A minibinder for a peptidase C39-like protein

The binder covers a largely hydrophobic helical face of a peptidase C39-like domain-containing protein from unclassified Caudoviricetes, along with neighboring loops. Nothing here is measured experimentally: all structures and binding effects are computational predictions.

Target sequence: MERWVYFNPNPAGNRVGDCAVRAICKALELDWETVFTGLMVYACSLSDMPSANYVWGSYLARHGYHRKLVEQSERYIYTVNDFCADHPNGTYILCIDGHVVTVQDGKYYDTWDSGNEVPVYYWERSLQK

Starting binder, 82 residues: DNILDVDPNEAIRRLERSGDREELELFNRIRIYYKALFYMESYSRRSEEYRRNLRIARENPPRKSEIREFLRALKEAVERDQ

Predicted starting complex, target first:
Amino acid sequence: MERWVYFNPNPAGNRVGDCAVRAICKALELDWETVFTGLMVYACSLSDMPSANYVWGSYLARHGYHRKLVEQSERYIYTVNDFCADHPNGTYILCIDGHVVTVQDGKYYDTWDSGNEVPVYYWERSLQK
Amino acid sequence: DNILDVDPNEAIRRLERSGDREELELFNRIRIYYKALFYMESYSRRSEEYRRNLRIARENPPRKSEIREFLRALKEAVERDQ
Repeated sequence: MERWVYFNPNPAGNRVGDCAVRAICKALELDWETVFTGLMVYACSLSDMPSANYVWGSYLARHGYHRKLVEQSERYIYTVNDFCADHPNGTYILCIDGHVVTVQDGKYYDTWDSGNEVPVYYWERSLQK
Repeated sequence: DNILDVDPNEAIRRLERSGDREELELFNRIRIYYKALFYMESYSRRSEEYRRNLRIARENPPRKSEIREFLRALKEAVERDQ
């Protein structure tokens, strides 16, 4: 089953460099300019770039997300595709070395097929219990 | 007052509604500057928007004091509207 969905909210059509903005656009259902501008405020405060993990991570935390490690196995590699299979419902933002991709309802949304990439951690909405 | 404790998009909306001309001009200049830096990270160096934003950013980059002024204006806009 194909789990990749092409997704590019960038108004200029750029496909690289804005993966954190793109992933947040999908996860929060916001347009590119809105997400970028919000990240810019945090970048100003943190003296870093909108693409810095701490900057876009702080933005997600503000929007009710929390971070969890992805557990890897020494017997097999756990990929974005595997994450999708295990998470058929819900929205998650996966952090990979050098890349960010949103998984929603068992599909990943990206400008390229990132399904074989190996996530390190992910963000999920904090749930009331 | 830490700006990280507020919704940054709400802070911007309040600034846009209640900010004076100087504050709004500073916001727009900082936005253009950060877009120029962001395009330098993305391989879209030949886009017309990139070239325009880069020219503007090179001619009048925001000083650190202006960044602090922008953050103060955002905090005050949030406080004013509450």

Binder helix 2 lies across target Phe36 and Met40, while helices 1 and 4 flank target Val41. All mutations are in the binder. Each variant is built on and compared with the reference, the best design so far.

With isoleucine 12 to valine and isoleucine 30 to valine, the binder is predicted to outperform the reference. In helix 1, Val12 keeps target Thr37 but lets go of Val41, which binder Ile3 now touches. In helix 2, Val30 still meets target Met40. The contacts do not clearly explain the gain, and both mutations carry forward.

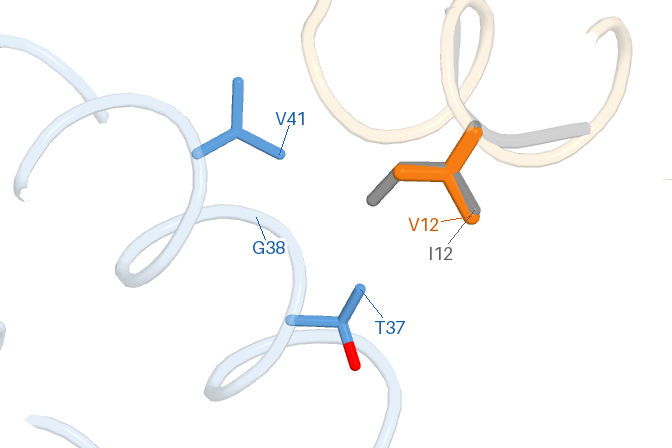
Isoleucine 12 to valine near target Thr37, Gly38 and Val41, with the old side chain gray, the new one orange and target residues blue. Only one of the repeated predictions is pictured each time, with dashes for its possible hydrogen bonds; the text follows the consensus of the predictions, so the two can differ.

Arginine 31 to leucine with glutamate 41 to glutamine, both in helix 2, is predicted to be favorable for binding. Leu31 keeps arginine's contact with target Met40 and adds Phe36, plausibly because a nonpolar side chain suits this greasy patch. Gln41 trades a hydrogen bond to target Ser51 for packing against Met49. Either mutation could be responsible, and both join the reference.

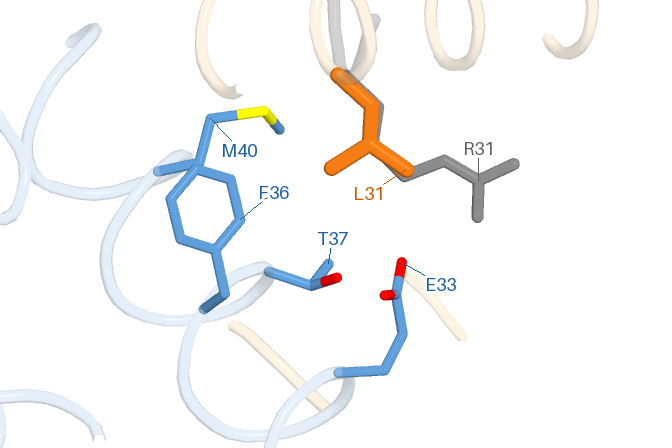
Arginine 31 to leucine beside target Phe36 and Met40.

Were the binder to take on phenylalanine 38 to leucine and serine 42 to aspartate, the expected result would be a loss of binding. Binder Phe38 sits among target Gly17, Asp18, Trp32, Phe36 and Pro50; leucine loses Pro50 and picks up Val16. Asp42 touches target Val16 as serine does. Losing the ring may hurt, as may adding negative charge in the vicinity of target Asp18. The reference stands.

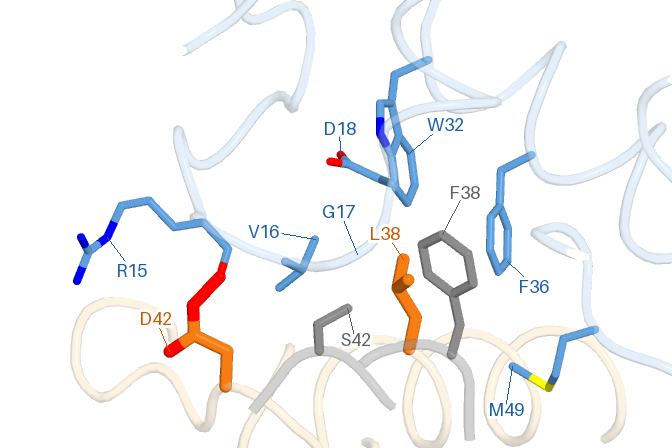
Phenylalanine 38 to leucine and serine 42 to aspartate, with target Val16, Asp18, Trp32 and Phe36.

Relative to the reference, phenylalanine 38 to isoleucine with leucine 74 to phenylalanine makes the modelled interaction much weaker. Ile38 gains target Val16 but loses Asp18, Trp32 and Pro50, suggesting that a branched side chain fills this pocket poorly. In helix 4, Phe74 meets target Val41 as leucine does. A new hydrogen bond from binder Tyr39 to target Asn14 does not rescue the variant.

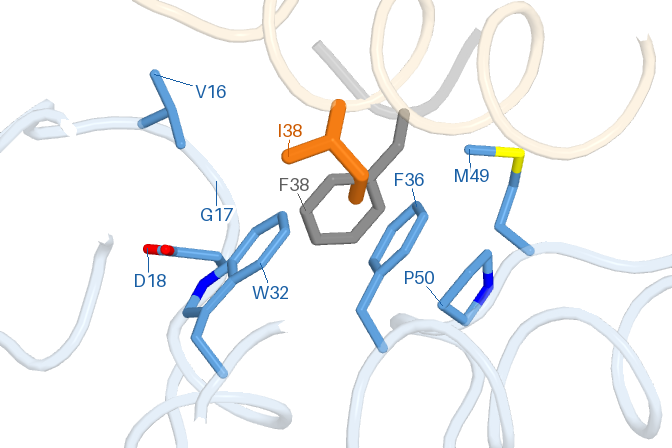
Phenylalanine 38 to isoleucine among target Val16, Gly17, Trp32 and Phe36.

With phenylalanine 27 to tyrosine and leucine 31 to phenylalanine, the binder is predicted to perform much like the reference. Tyr27 retains target Thr37 and Met40, Phe31 retains Phe36 and Met40, and binder Lys35 additionally reaches target Trp32. This patch seems to accommodate larger rings without rewarding them, and neither mutation is kept.

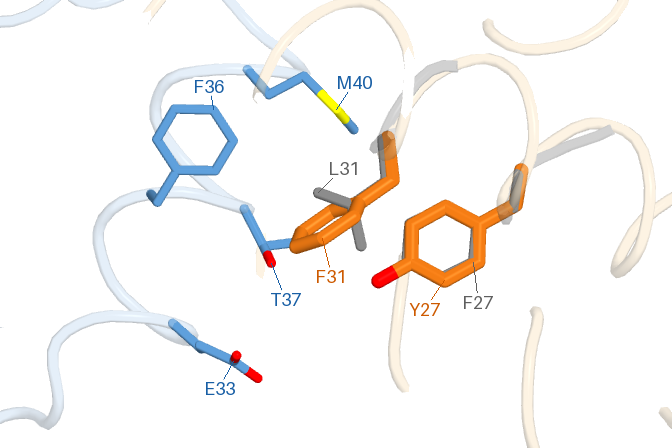
Leucine 31 to phenylalanine and phenylalanine 27 to tyrosine over target Phe36, Thr37 and Met40.

Aspartate 7 to asparagine with lysine 35 to tyrosine is computed to be highly unfavorable for binding. The variant cannot be placed reliably on the target, so its contacts are unknown. In the reference, loop residue Asp7 only grazes target Arg62, whereas Lys35 forms a salt bridge with target Glu33 and rests on Phe36. Losing that charge pair is the likelier cause.

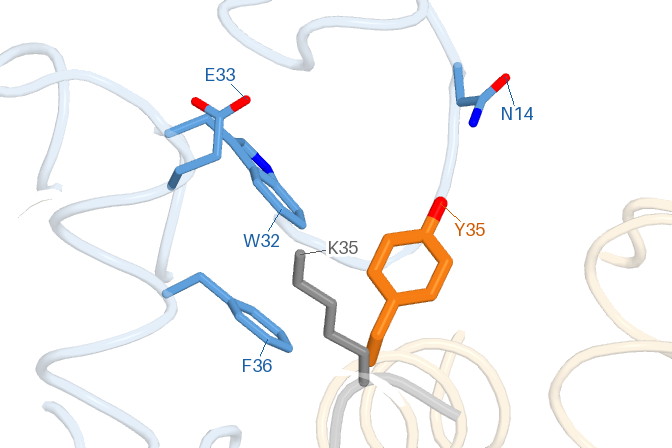
Lysine 35 to tyrosine near target Trp32, Glu33 and Phe36.

Were the binder to adopt isoleucine 3 to valine and leucine 37 to phenylalanine, predicted binding would fall. Val3, in the N-terminal loop, skims target Val41, Tyr42 and Ser45 as isoleucine does. Leu37 packs against target Met49, but phenylalanine scarcely reaches it, perhaps because the rigid ring fits less well. The variant is dropped despite a new backbone hydrogen bond from binder Asp5 to target Arg62.

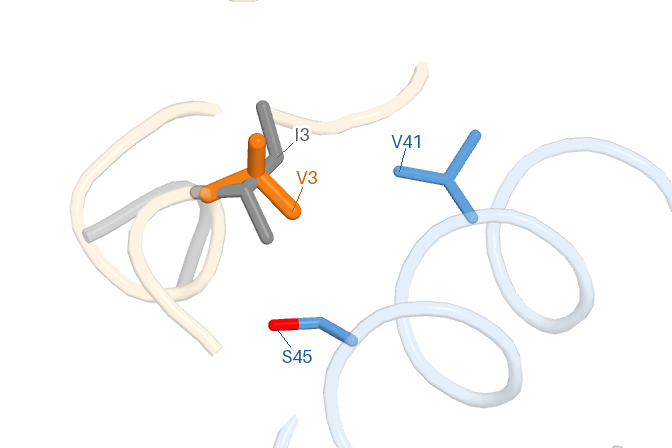
Isoleucine 3 to valine beside target Val41 and Ser45.

Relative to the reference, aspartate 7 to serine with phenylalanine 38 to glutamine greatly weakens the predicted interaction. No dependable binding arrangement emerges. Glutamine would put a flexible polar group where the ring meets target Trp32 and Phe36, which probably matters more than changing the peripheral Asp7.

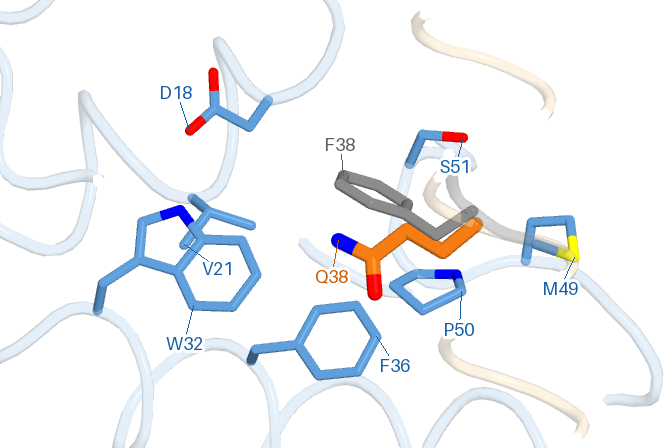
Phenylalanine 38 to glutamine, overlaid on the reference pose, with target Asp18, Trp32 and Phe36.

With proline 8 to leucine and lysine 35 to valine, the binder is predicted to fall far short of the reference. Its position on the target becomes uncertain. Binder Pro8, in helix 1, nestles against target Gly38, Val41, Tyr42 and Tyr59, where leucine may be too bulky. Valine also cannot form the salt bridge to target Glu33, so either mutation could account for the loss.

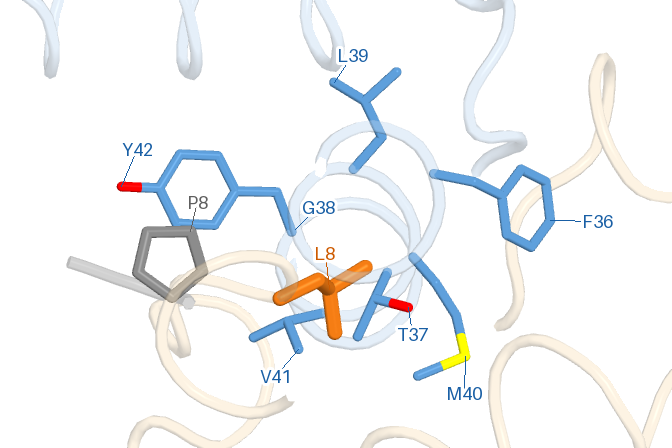
Proline 8 to leucine, overlaid on the reference pose, near target Gly38, Val41 and Tyr42.

Isoleucine 3 to glutamate with leucine 4 to valine is roughly neutral for predicted binding. Neither new residue holds a steady contact, although Leu4 in the reference packs on target Tyr42 and Leu46 and hydrogen-bonds to Tyr42 through its backbone. Binder Val6 also loses its bond to target Tyr42, and binder Leu71 leaves target Ser45. The N-terminal loop apparently contributes little, and the reference stays.

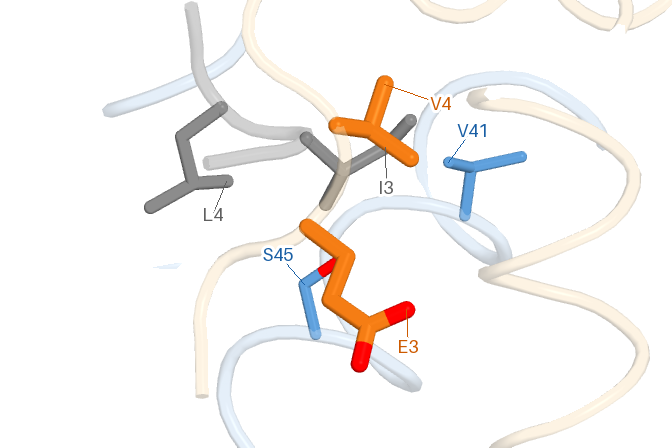
Leucine 4 to valine and isoleucine 3 to glutamate near target Val41 and Ser45, with the old binder overlaid on the new pose.

Were the binder to take on leucine 31 to isoleucine and tyrosine 34 to arginine, the result would be a large predicted loss of binding. The variant finds no convincing placement. Binder Tyr34 lies against target Met40, Ala43, Cys44 and Pro50, a nonpolar bed likely to resist a charged arginine. Isoleucine's branching could also disturb the packing at position 31.

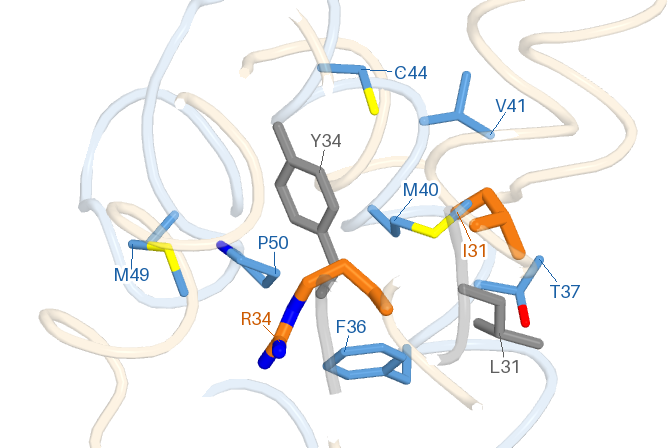
Tyrosine 34 to arginine and leucine 31 to isoleucine, overlaid on the reference pose, with target Phe36, Met40, Cys44 and Pro50.

Relative to the reference, tyrosine 39 to arginine with serine 44 to glycine makes the predicted interaction stronger. Position 39, in helix 2, gives up its packing on target Trp32, and neither new residue touches the target consistently. Binder Ser42, however, now meets target Asn14 and hydrogen-bonds to the backbone of Val16. The benefit may be indirect, with glycine in the following loop letting the helix end settle. Both mutations carry forward.

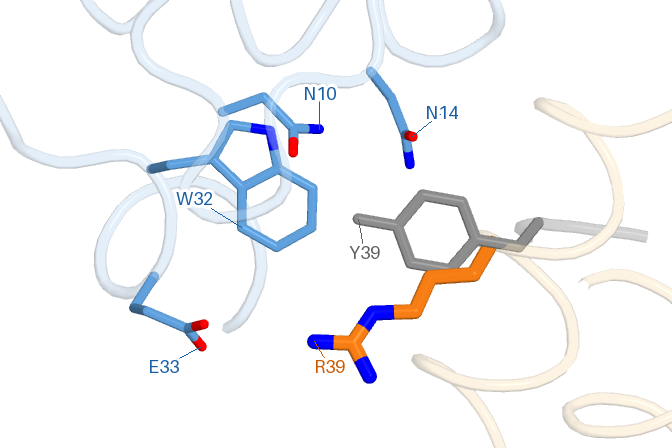
Tyrosine 39 to arginine near target Asn14, Trp32 and Glu33.

With phenylalanine 27 to serine and phenylalanine 38 to leucine, the binder is expected to underperform the reference by a wide margin. Ser27 no longer reaches target Thr37 or Met40. Leu38 keeps target Trp32 and Phe36 but loses Asp18, Val21, Met49 and Pro50. Both sites appear underfilled.

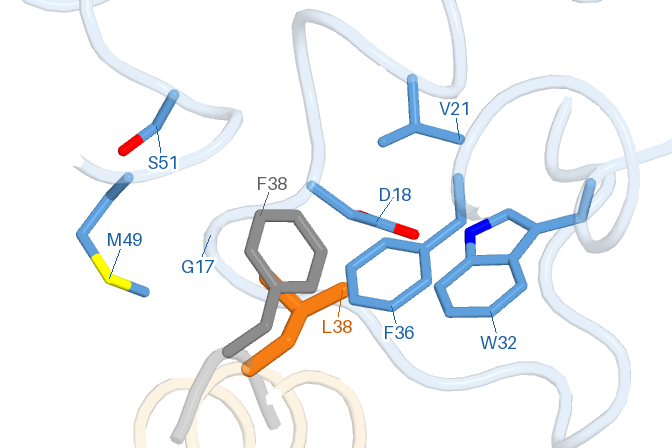
Phenylalanine 38 to leucine among target Val21, Trp32, Phe36 and Met49.

Isoleucine 3 to methionine with phenylalanine 38 to aspartate is predicted to be very unfavorable for binding. No trustworthy complex is obtained. Ile3 is marginal to the interface, while aspartate at 38 would bury a charge in a mostly hydrophobic pocket beside target Asp18, making it the likelier cause.

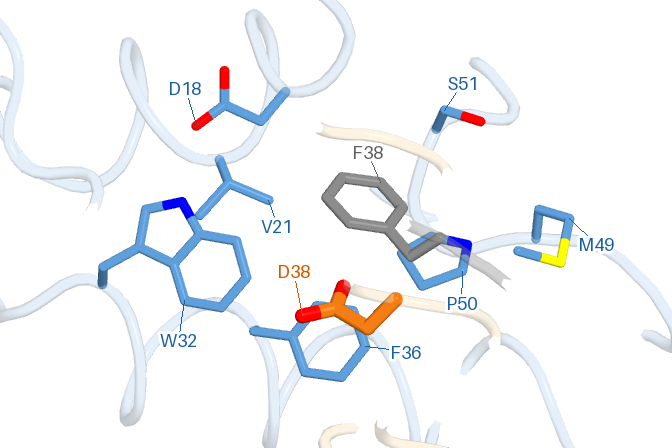
Phenylalanine 38 to aspartate, overlaid on the reference pose, with target Asp18, Trp32 and Phe36.

Were the binder to adopt valine 30 to isoleucine and phenylalanine 38 to histidine, predicted binding would be about unchanged. Ile30 still meets target Met40. His38 holds target Asp18, Trp32 and Phe36 while losing Val21, Met49 and Pro50, and binder Tyr34 gains target Phe36 and Pro50. Set beside the other replacements at 38, this suggests that a flat aromatic ring matters more than hydrophobicity alone. The reference is retained.

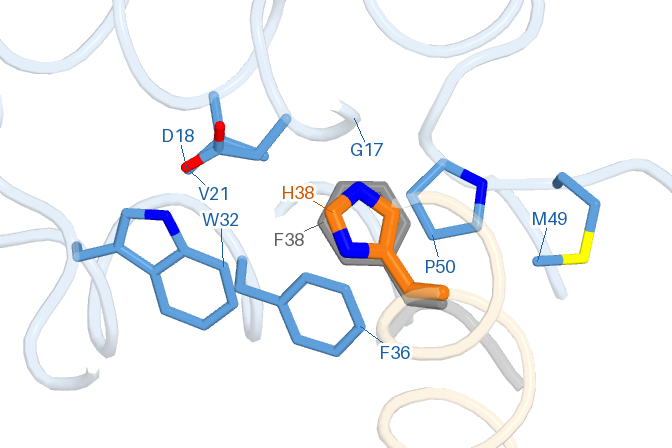
Phenylalanine 38 to histidine among target Asp18, Trp32 and Phe36.

Relative to the reference, aspartate 5 to tryptophan with lysine 35 to tryptophan makes the computed interaction far weaker. The binder's placement is unresolved. Loop residue Asp5 only brushes target Arg62, whereas replacing Lys35 again removes the partner of target Glu33. That is the probable cause, though Lys35 is never changed alone.

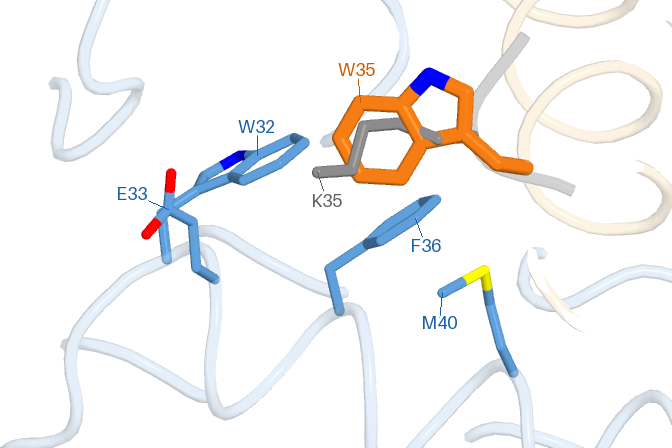
Lysine 35 to tryptophan near target Trp32, Glu33 and Phe36.

The best design carries Val12, Val30, Leu31, Arg39, Gln41 and Gly44. It is predicted to bind far better than the start, and its interface is modelled with confidence. In this complex, binder Gln41 hydrogen-bonds to target Ser51, and binder Tyr43 to target Asn14.

Final sequence: DNILDVDPNEAVRRLERSGDREELELFNRVLIYYKALFRMQSYGRRSEEYRRNLRIARENPPRKSEIREFLRALKEAVERDQ

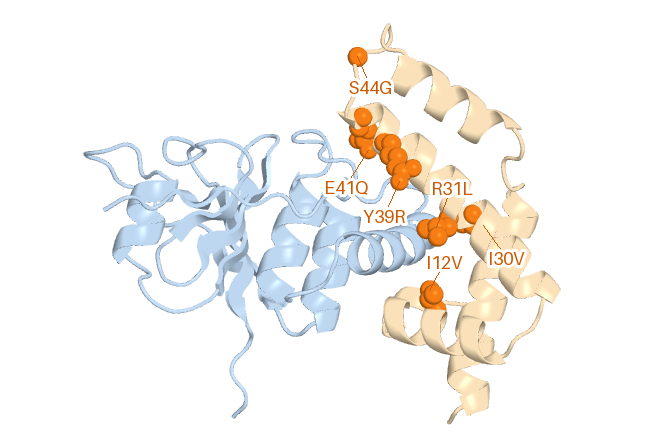
The final complex, with the target pale blue, the binder pale orange and side chains that differ from the start as orange spheres.

The predictions favor a binder anchored by helix 2, though paired mutations leave each position's role an inference. Position 38 wants an aromatic ring, phenylalanine or possibly histidine, against target Trp32 and Phe36. Around target Met40, the preference is for rings at 27 and 34, a small branched residue at 30, and leucine or phenylalanine at 31. Lysine at 35 pairs with target Glu33, leucine at 37 meets Met49, and serine at 42 bonds to the Val16 backbone. Compact Pro8 and Val12 in helix 1 and the nonpolar face of helix 4 complete the interface, while the N-terminal loop seems less important. The predictions discourage aliphatic, amide or acidic side chains at 38, a small polar one at 27, charge at 34, extra bulk at 8 or 37, and loss of the positive charge at 35.